Q: The target is a lysozyme from Gammaproteobacteria: MEFVQERKNGITEFTASTLFGLDLTPFVTAVRSRITSSLEQHQFDALVMLAFNIGAGANGFADSSVVKMINDPTAKTNYPNLEAAWKAWNKSQGKVLKGLENRRACEWVVFSQGVYKKW

The starting minibinder is: DEVLEAMEEGKRFVEEVAEGATPPYRSLFEALALEFYFLRDMKEEGEGLIDEAYGSEEEKRRQKRALDASLRADIRRTISAVQGLRALDEAESQ

Folding the sequences together gives this model.
Amino acid sequence: MEFVQERKNGITEFTASTLFGLDLTPFVTAVRSRITSSLEQHQFDALVMLAFNIGAGANGFADSSVVKMINDPTAKTNYPNLEAAWKAWNKSQGKVLKGLENRRACEWVVFSQGVYKKW
Amino acid sequence: DEVLEAMEEGKRFVEEVAEGATPPYRSLFEALALEFYFLRDMKEEGEGLIDEAYGSEEEKRRQKRALDASLRADIRRTISAVQGLRALDEAESQ
């Protein structure tokens, strides 16, 4: 009966579409809430891309070395620099995938250079 | 191949939405459109890994169907996210 609210005329379909669209809102929210440093727009966009791809929660973006190193440039992690921490997100089911490496490289170019082009 | 066609249609859709969007949403949509460039390579790579990991043709087919379903879900998720952000863009532009 969940579409009885279509008395609001397409509001049920709009509500369903809005709920799907809000799936990316958690990733936008995660970047806004976890990053304490100032960000340029292209850096924000790249972080949203990363969070969307690796997950917004503790097993992904929220507790990542990427977040730690952005928030504290002096943070010591297992990675020599931010780029390495970013590009380490390259595995699925324990295996390095070229497709993930390419995604991370694209995101890194957006973050570091503000260039939004396929490589 | 249904997945590959969906990838191309999704990419064109997101690019079109980006052209009509306002800042800061335009650049975010442009960023999300980039995700579609990699899906073909990921499908091909995933199929290769399935061929290496499984011995029976029946299990390979099952796993490839699961891979395709996962890719279609990713495409739908990306399109839905873009539609929701477009609605937010429009609402905040009032």

A: Every structure and binding outcome here is a computer prediction, not a measurement.

Q: Does M42L, in helix 2, make this minibinder a weaker binder?

A: No, predicted binding is essentially unchanged. Leucine rests on the target's G99, L100 and R103 just as methionine does, so either hydrophobic side chain seems to serve. The starting design remains the current lead.

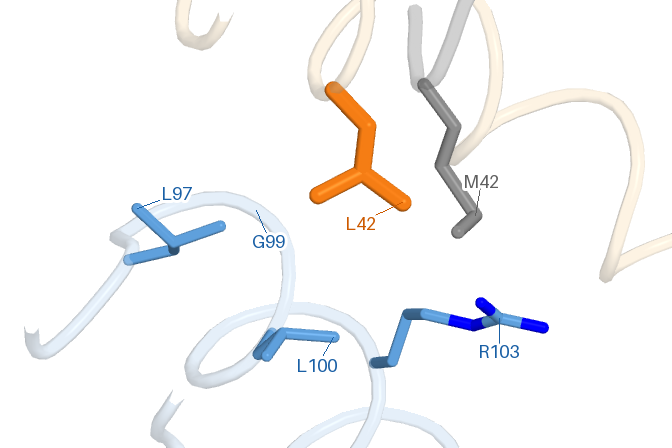
M42L, with the old side chain gray, the new one orange, and target residues L97, G99, L100 and R103 blue. These views use one predicted model apiece and draw its polar contacts as dashes; only those that persist from model to model count as bonds in the text.

Q: Does S27H, earlier in that helix, make the association less stable?

A: Yes, the modelled association becomes less stable. Serine hydrogen-bonds to the target's D45 and lies against Y116. Histidine keeps Y116 and reaches target Q41, but the binder shifts and the bond to D45 disappears, a likely source of the cost.

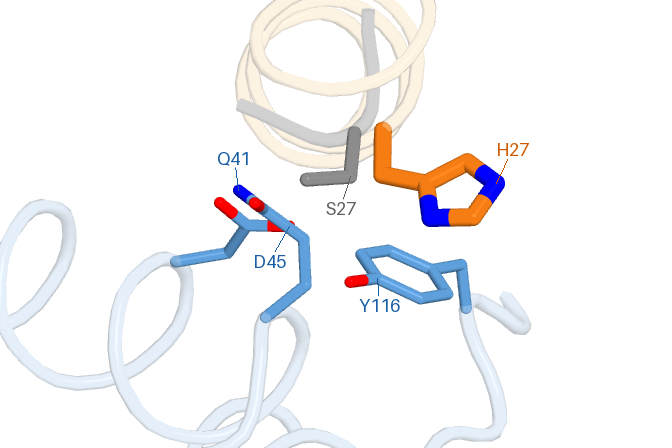
S27H near target Q41, D45 and Y116, with the old binder overlaid on the new pose.

Q: What does A31R do to affinity for the target?

A: It lowers predicted affinity sharply. This helix 2 alanine nestles against the target's M49 and Y116, whereas the arginine design has no reliable placement. There is probably too little room for a long, charged side chain.

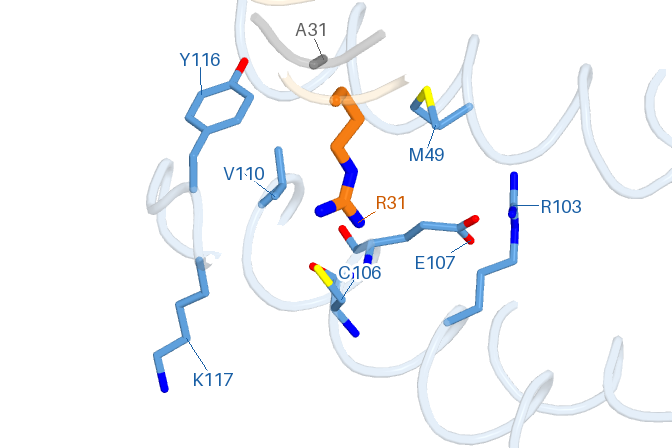
A31R among target residues including M49, R103, C106 and Y116.

Q: Does S27A weaken binding?

A: Yes, binding is predicted to weaken. The pose moves, and alanine only grazes the target's Q41, D45 and Y116. A smaller and a larger replacement both lose the D45 hydrogen bond, suggesting that serine's hydroxyl is what matters.

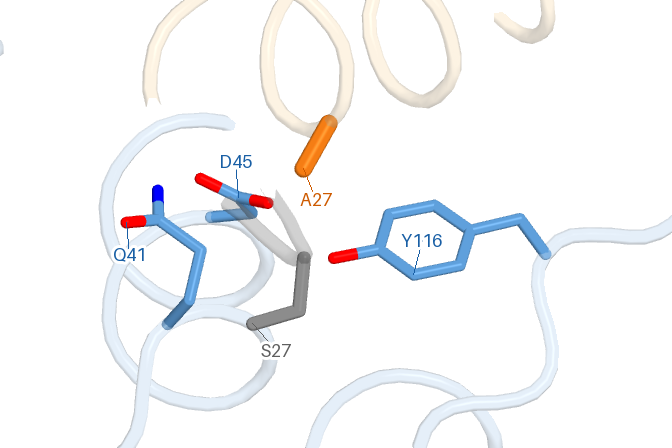
S27A beside target Q41, D45 and Y116.

Q: Does F38V, also in helix 2, destabilize the complex?

A: Yes, its computed stability falls. Phenylalanine lies across the target's N102, R103 and C106. Valine keeps only R103 and picks up W119 as the binder resettles. New contacts form elsewhere, but apparently cannot replace the ring's broad surface.

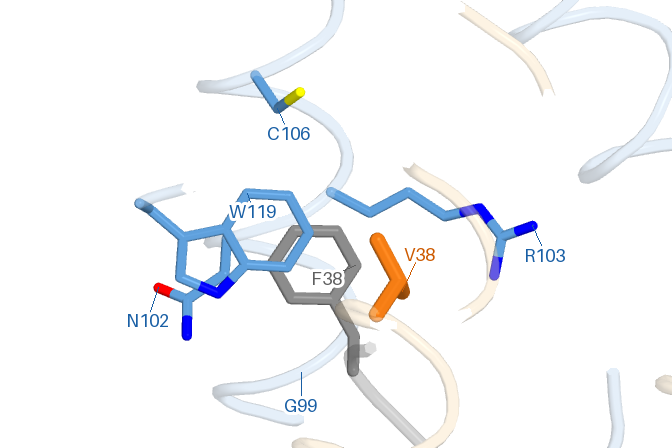
F38V with target N102, R103, C106 and W119.

Q: How does S27E affect affinity?

A: Expected affinity drops steeply, and no dependable bound arrangement emerges. Where serine offers the target's D45 a hydrogen bond, glutamate would bring extra length and a second negative charge, which plausibly repels it.

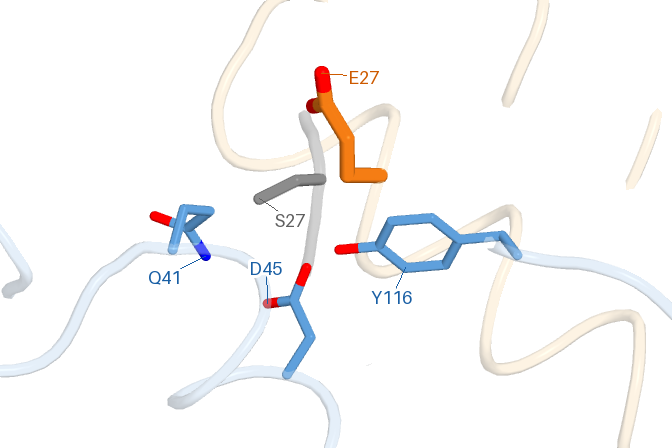
S27E alongside target Q41, D45 and Y116.

Q: Does the charge reversal E35K make a weaker binder?

A: No, modelled binding stays about the same. This helix 2 glutamate hydrogen-bonds to the target's N53 and forms a salt bridge with R103, but sits near its negative E107. Lysine leans on target F52 and sits near the positive R103. Each has favorable and unfavorable contacts, which may balance out. The current lead keeps glutamate.

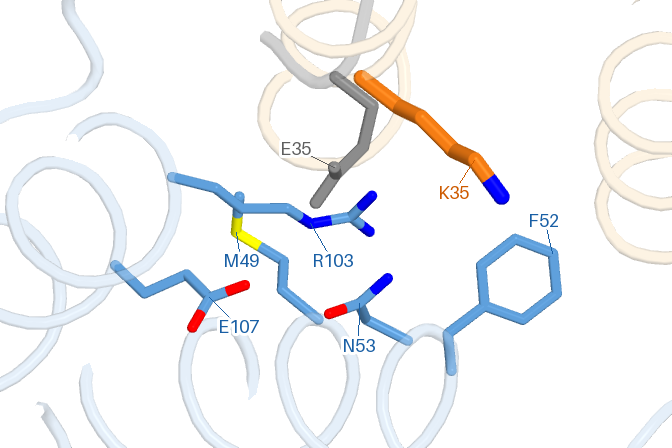
E35K amid target F52, N53, R103 and E107.

Q: Does E30R, in helix 2, make the association less stable?

A: No, it is predicted to become far more stable, and this design becomes the current lead. Local contacts don't explain it, since both side chains merely brush the target's Y116. The pose shifts, adding hydrogen bonds from the binder's P24 backbone to target Q41 and from binder D41 to target N102. Both also appear with S27H, however, so they are unlikely to be the whole reason.

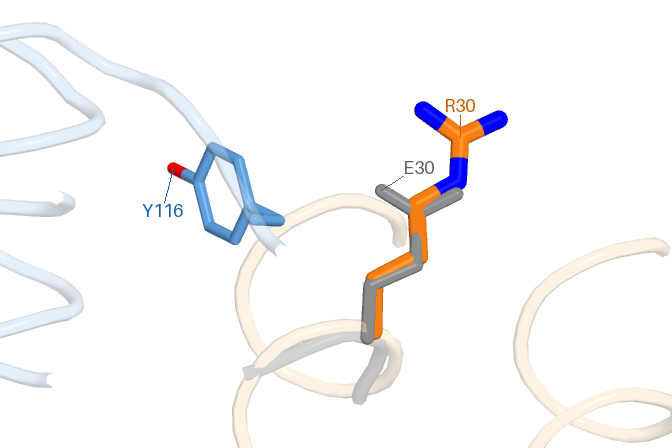
E30R next to target Y116.

Q: With E30R in place, what does I79V do to affinity?

A: It lowers computed affinity. Neither side chain at this helix 3 position holds a lasting contact with the target, yet the binder moves and its M42 leaves target G99. The effect is probably indirect, perhaps through the binder's internal packing.

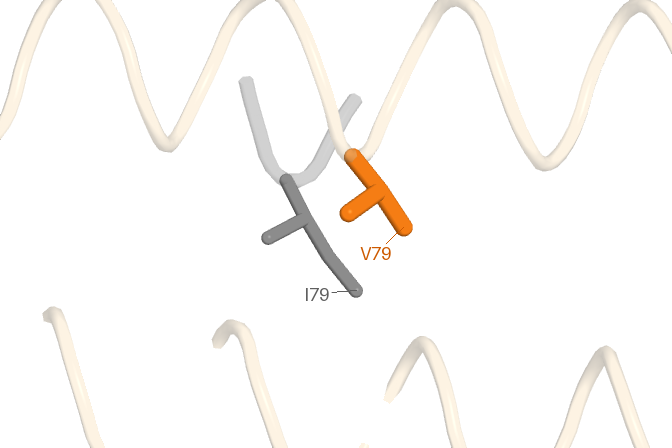
I79V, with no target residue near enough to be drawn.

Q: Does Y37D, in helix 2, weaken binding?

A: No, predicted binding is stronger, and Y37D joins E30R in the current lead. Tyrosine touches the target's K118 and W119, while aspartate touches only K118. In the adjusted pose, binder D41 trades its bond to target N102 for a salt bridge with K118, and binder R40 no longer sits near that lysine. More negative surroundings seem to suit its positive charge.

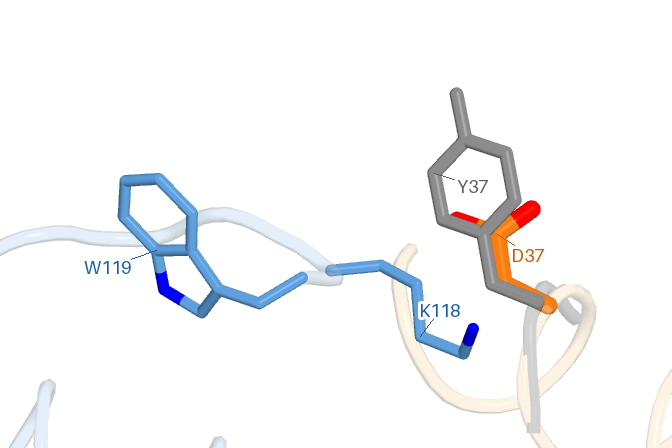
Y37D beside target K118 and W119.

Q: Does G84L, in helix 3, make the complex less stable?

A: Yes, the modelled complex is much less stable. Glycine has no persistent target contact, and leucine only skims the target's L24 and T25. Its bulk may push the binder out of position, as the pose changes and binder D41 loses its salt bridge to target K118.

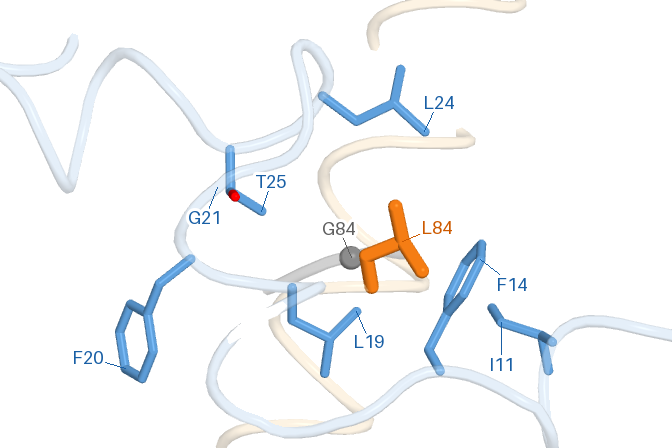
G84L among target residues including F20, G21, L24 and T25.

Q: What happens to affinity with F38R?

A: Predicted affinity falls a long way. In the current lead, phenylalanine fits against the target's M49, R103, C106 and K118; with arginine, the binder cannot be placed with confidence. A positive charge near R103 and K118 is probably a poor substitute for a nonpolar ring.

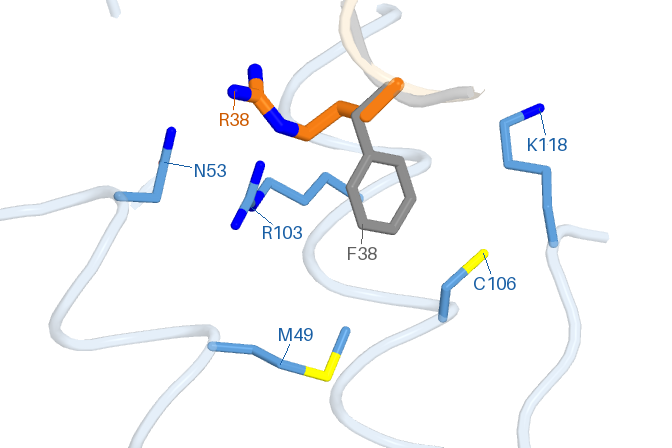
F38R overlaid on the earlier design's pose, with target M49, R103, C106 and K118.

Q: Does E35F make a weaker binder?

A: Yes, it is expected to bind far more weakly. Phenylalanine keeps contact with the target's F52 and adds M49, but forfeits the R103 salt bridge, and binder D41 loses its bridge to target K118. Lysine gives up the R103 bridge harmlessly in the starting design, so the ring's bulk or lack of polarity is the likelier problem.

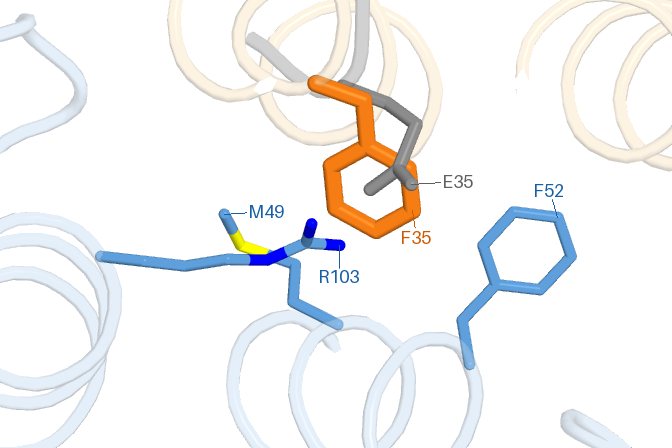
E35F with target M49, F52 and R103.

Q: Does A81G, in helix 3, destabilize the association?

A: No, computed stability is about the same. Alanine sits against the target's L24 and F52, whereas glycine, in a shifted pose, scarcely reaches D23 and L24. The methyl group seems to contribute little here, and the current lead stands.

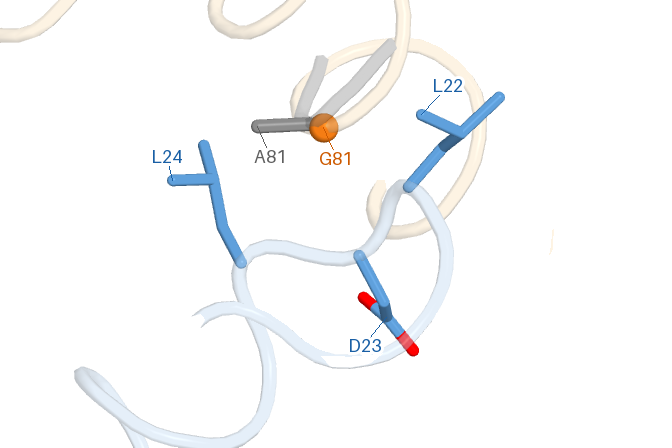
A81G near target L22, D23 and L24, with the old binder overlaid on the new pose.

Q: And what does A81P do to affinity?

A: It lowers modelled affinity. Proline keeps the target's L24 and exchanges F52 for F20 and D23 as the binder moves. It cannot donate a backbone hydrogen bond, so distortion of helix 3 may outweigh the new contacts.

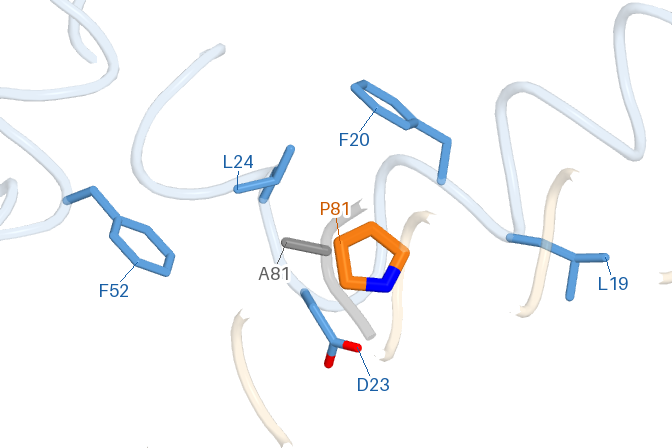
A81P amid target F20, D23, L24 and F52.

Q: Does G84A weaken binding?

A: No, it strengthens predicted binding and is carried into the current lead. Unlike glycine, alanine settles on the target's L24, and the pose adjusts so that binder A81 meets target F27. A methyl group seems to fit where leucine is too large, and alanine may also steady the helix.

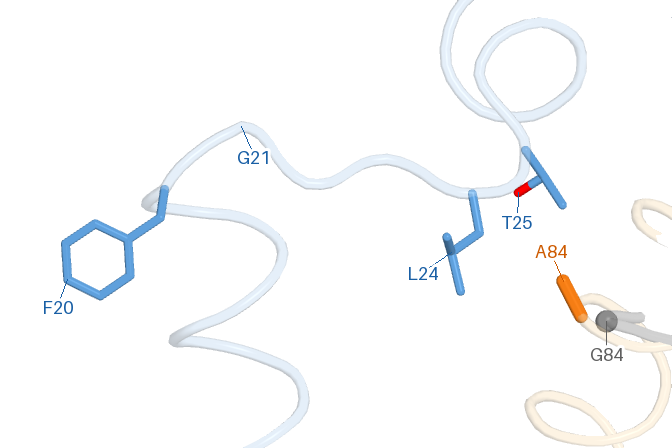
G84A beside target F20, G21, L24 and T25.

Q: Does L88V, further along helix 3, make the association less stable?

A: No, predicted stability holds about level. Leucine makes glancing contact with the target's T25, while valine rests on its G21. Neither contact appears decisive, and leucine stays.

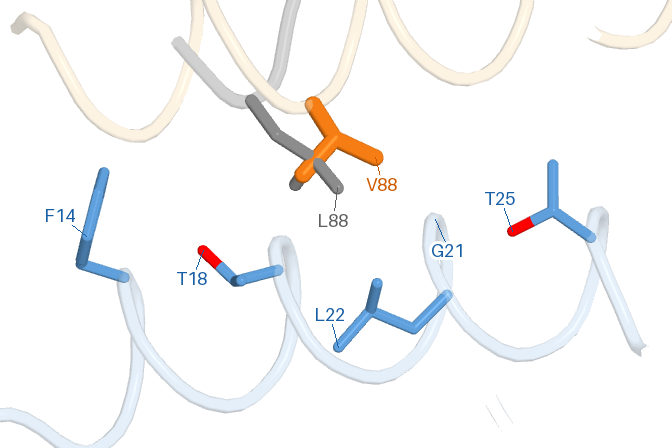
L88V near target T18, G21, L22 and T25.

Q: Which design comes out best overall?

A: The one carrying E30R+Y37D+G84A, which is predicted to bind far better than the start and has a confidently modelled interface. Its sequence is: DEVLEAMEEGKRFVEEVAEGATPPYRSLFRALALEFDFLRDMKEEGEGLIDEAYGSEEEKRRQKRALDASLRADIRRTISAVQALRALDEAESQ

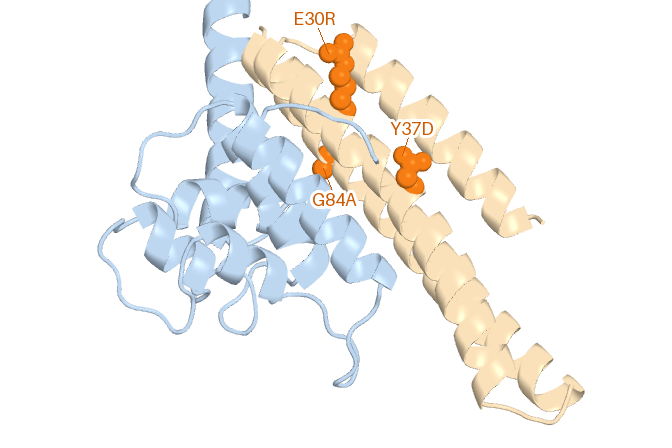
The final complex, with the target pale blue, the binder pale orange, and side chains that differ from the start as orange spheres.

Q: What does this target want from a binder?

A: The predictions favor an interface carried mainly by helix 2. They prefer a small hydrogen-bonding serine at binder position 27 for target D45, a compact alanine at 31 against target M49 and Y116, and an aromatic ring at 38 over target M49, R103 and C106. Binder L28 and E45 also make contact, though no mutation probes them.

Among charged residues, they favor arginine at binder position 30, for unclear reasons, and aspartate at 37, alongside binder D41, facing target K118. Position 35 accepts a flexible side chain of either charge, and 42 takes methionine or leucine, at least in the starting design.

Helix 3 supplies a second surface, with binder R77 and T78 on target F52, and binder A81, A84 and L85 over the target's hydrophobic L24, F27 and V28. Alanine is preferred at 84, and isoleucine over valine at 79.

The predictions argue against bulk at 31 or 84, losing the hydroxyl at 27 or the ring at 38, phenylalanine at 35, and proline at 81.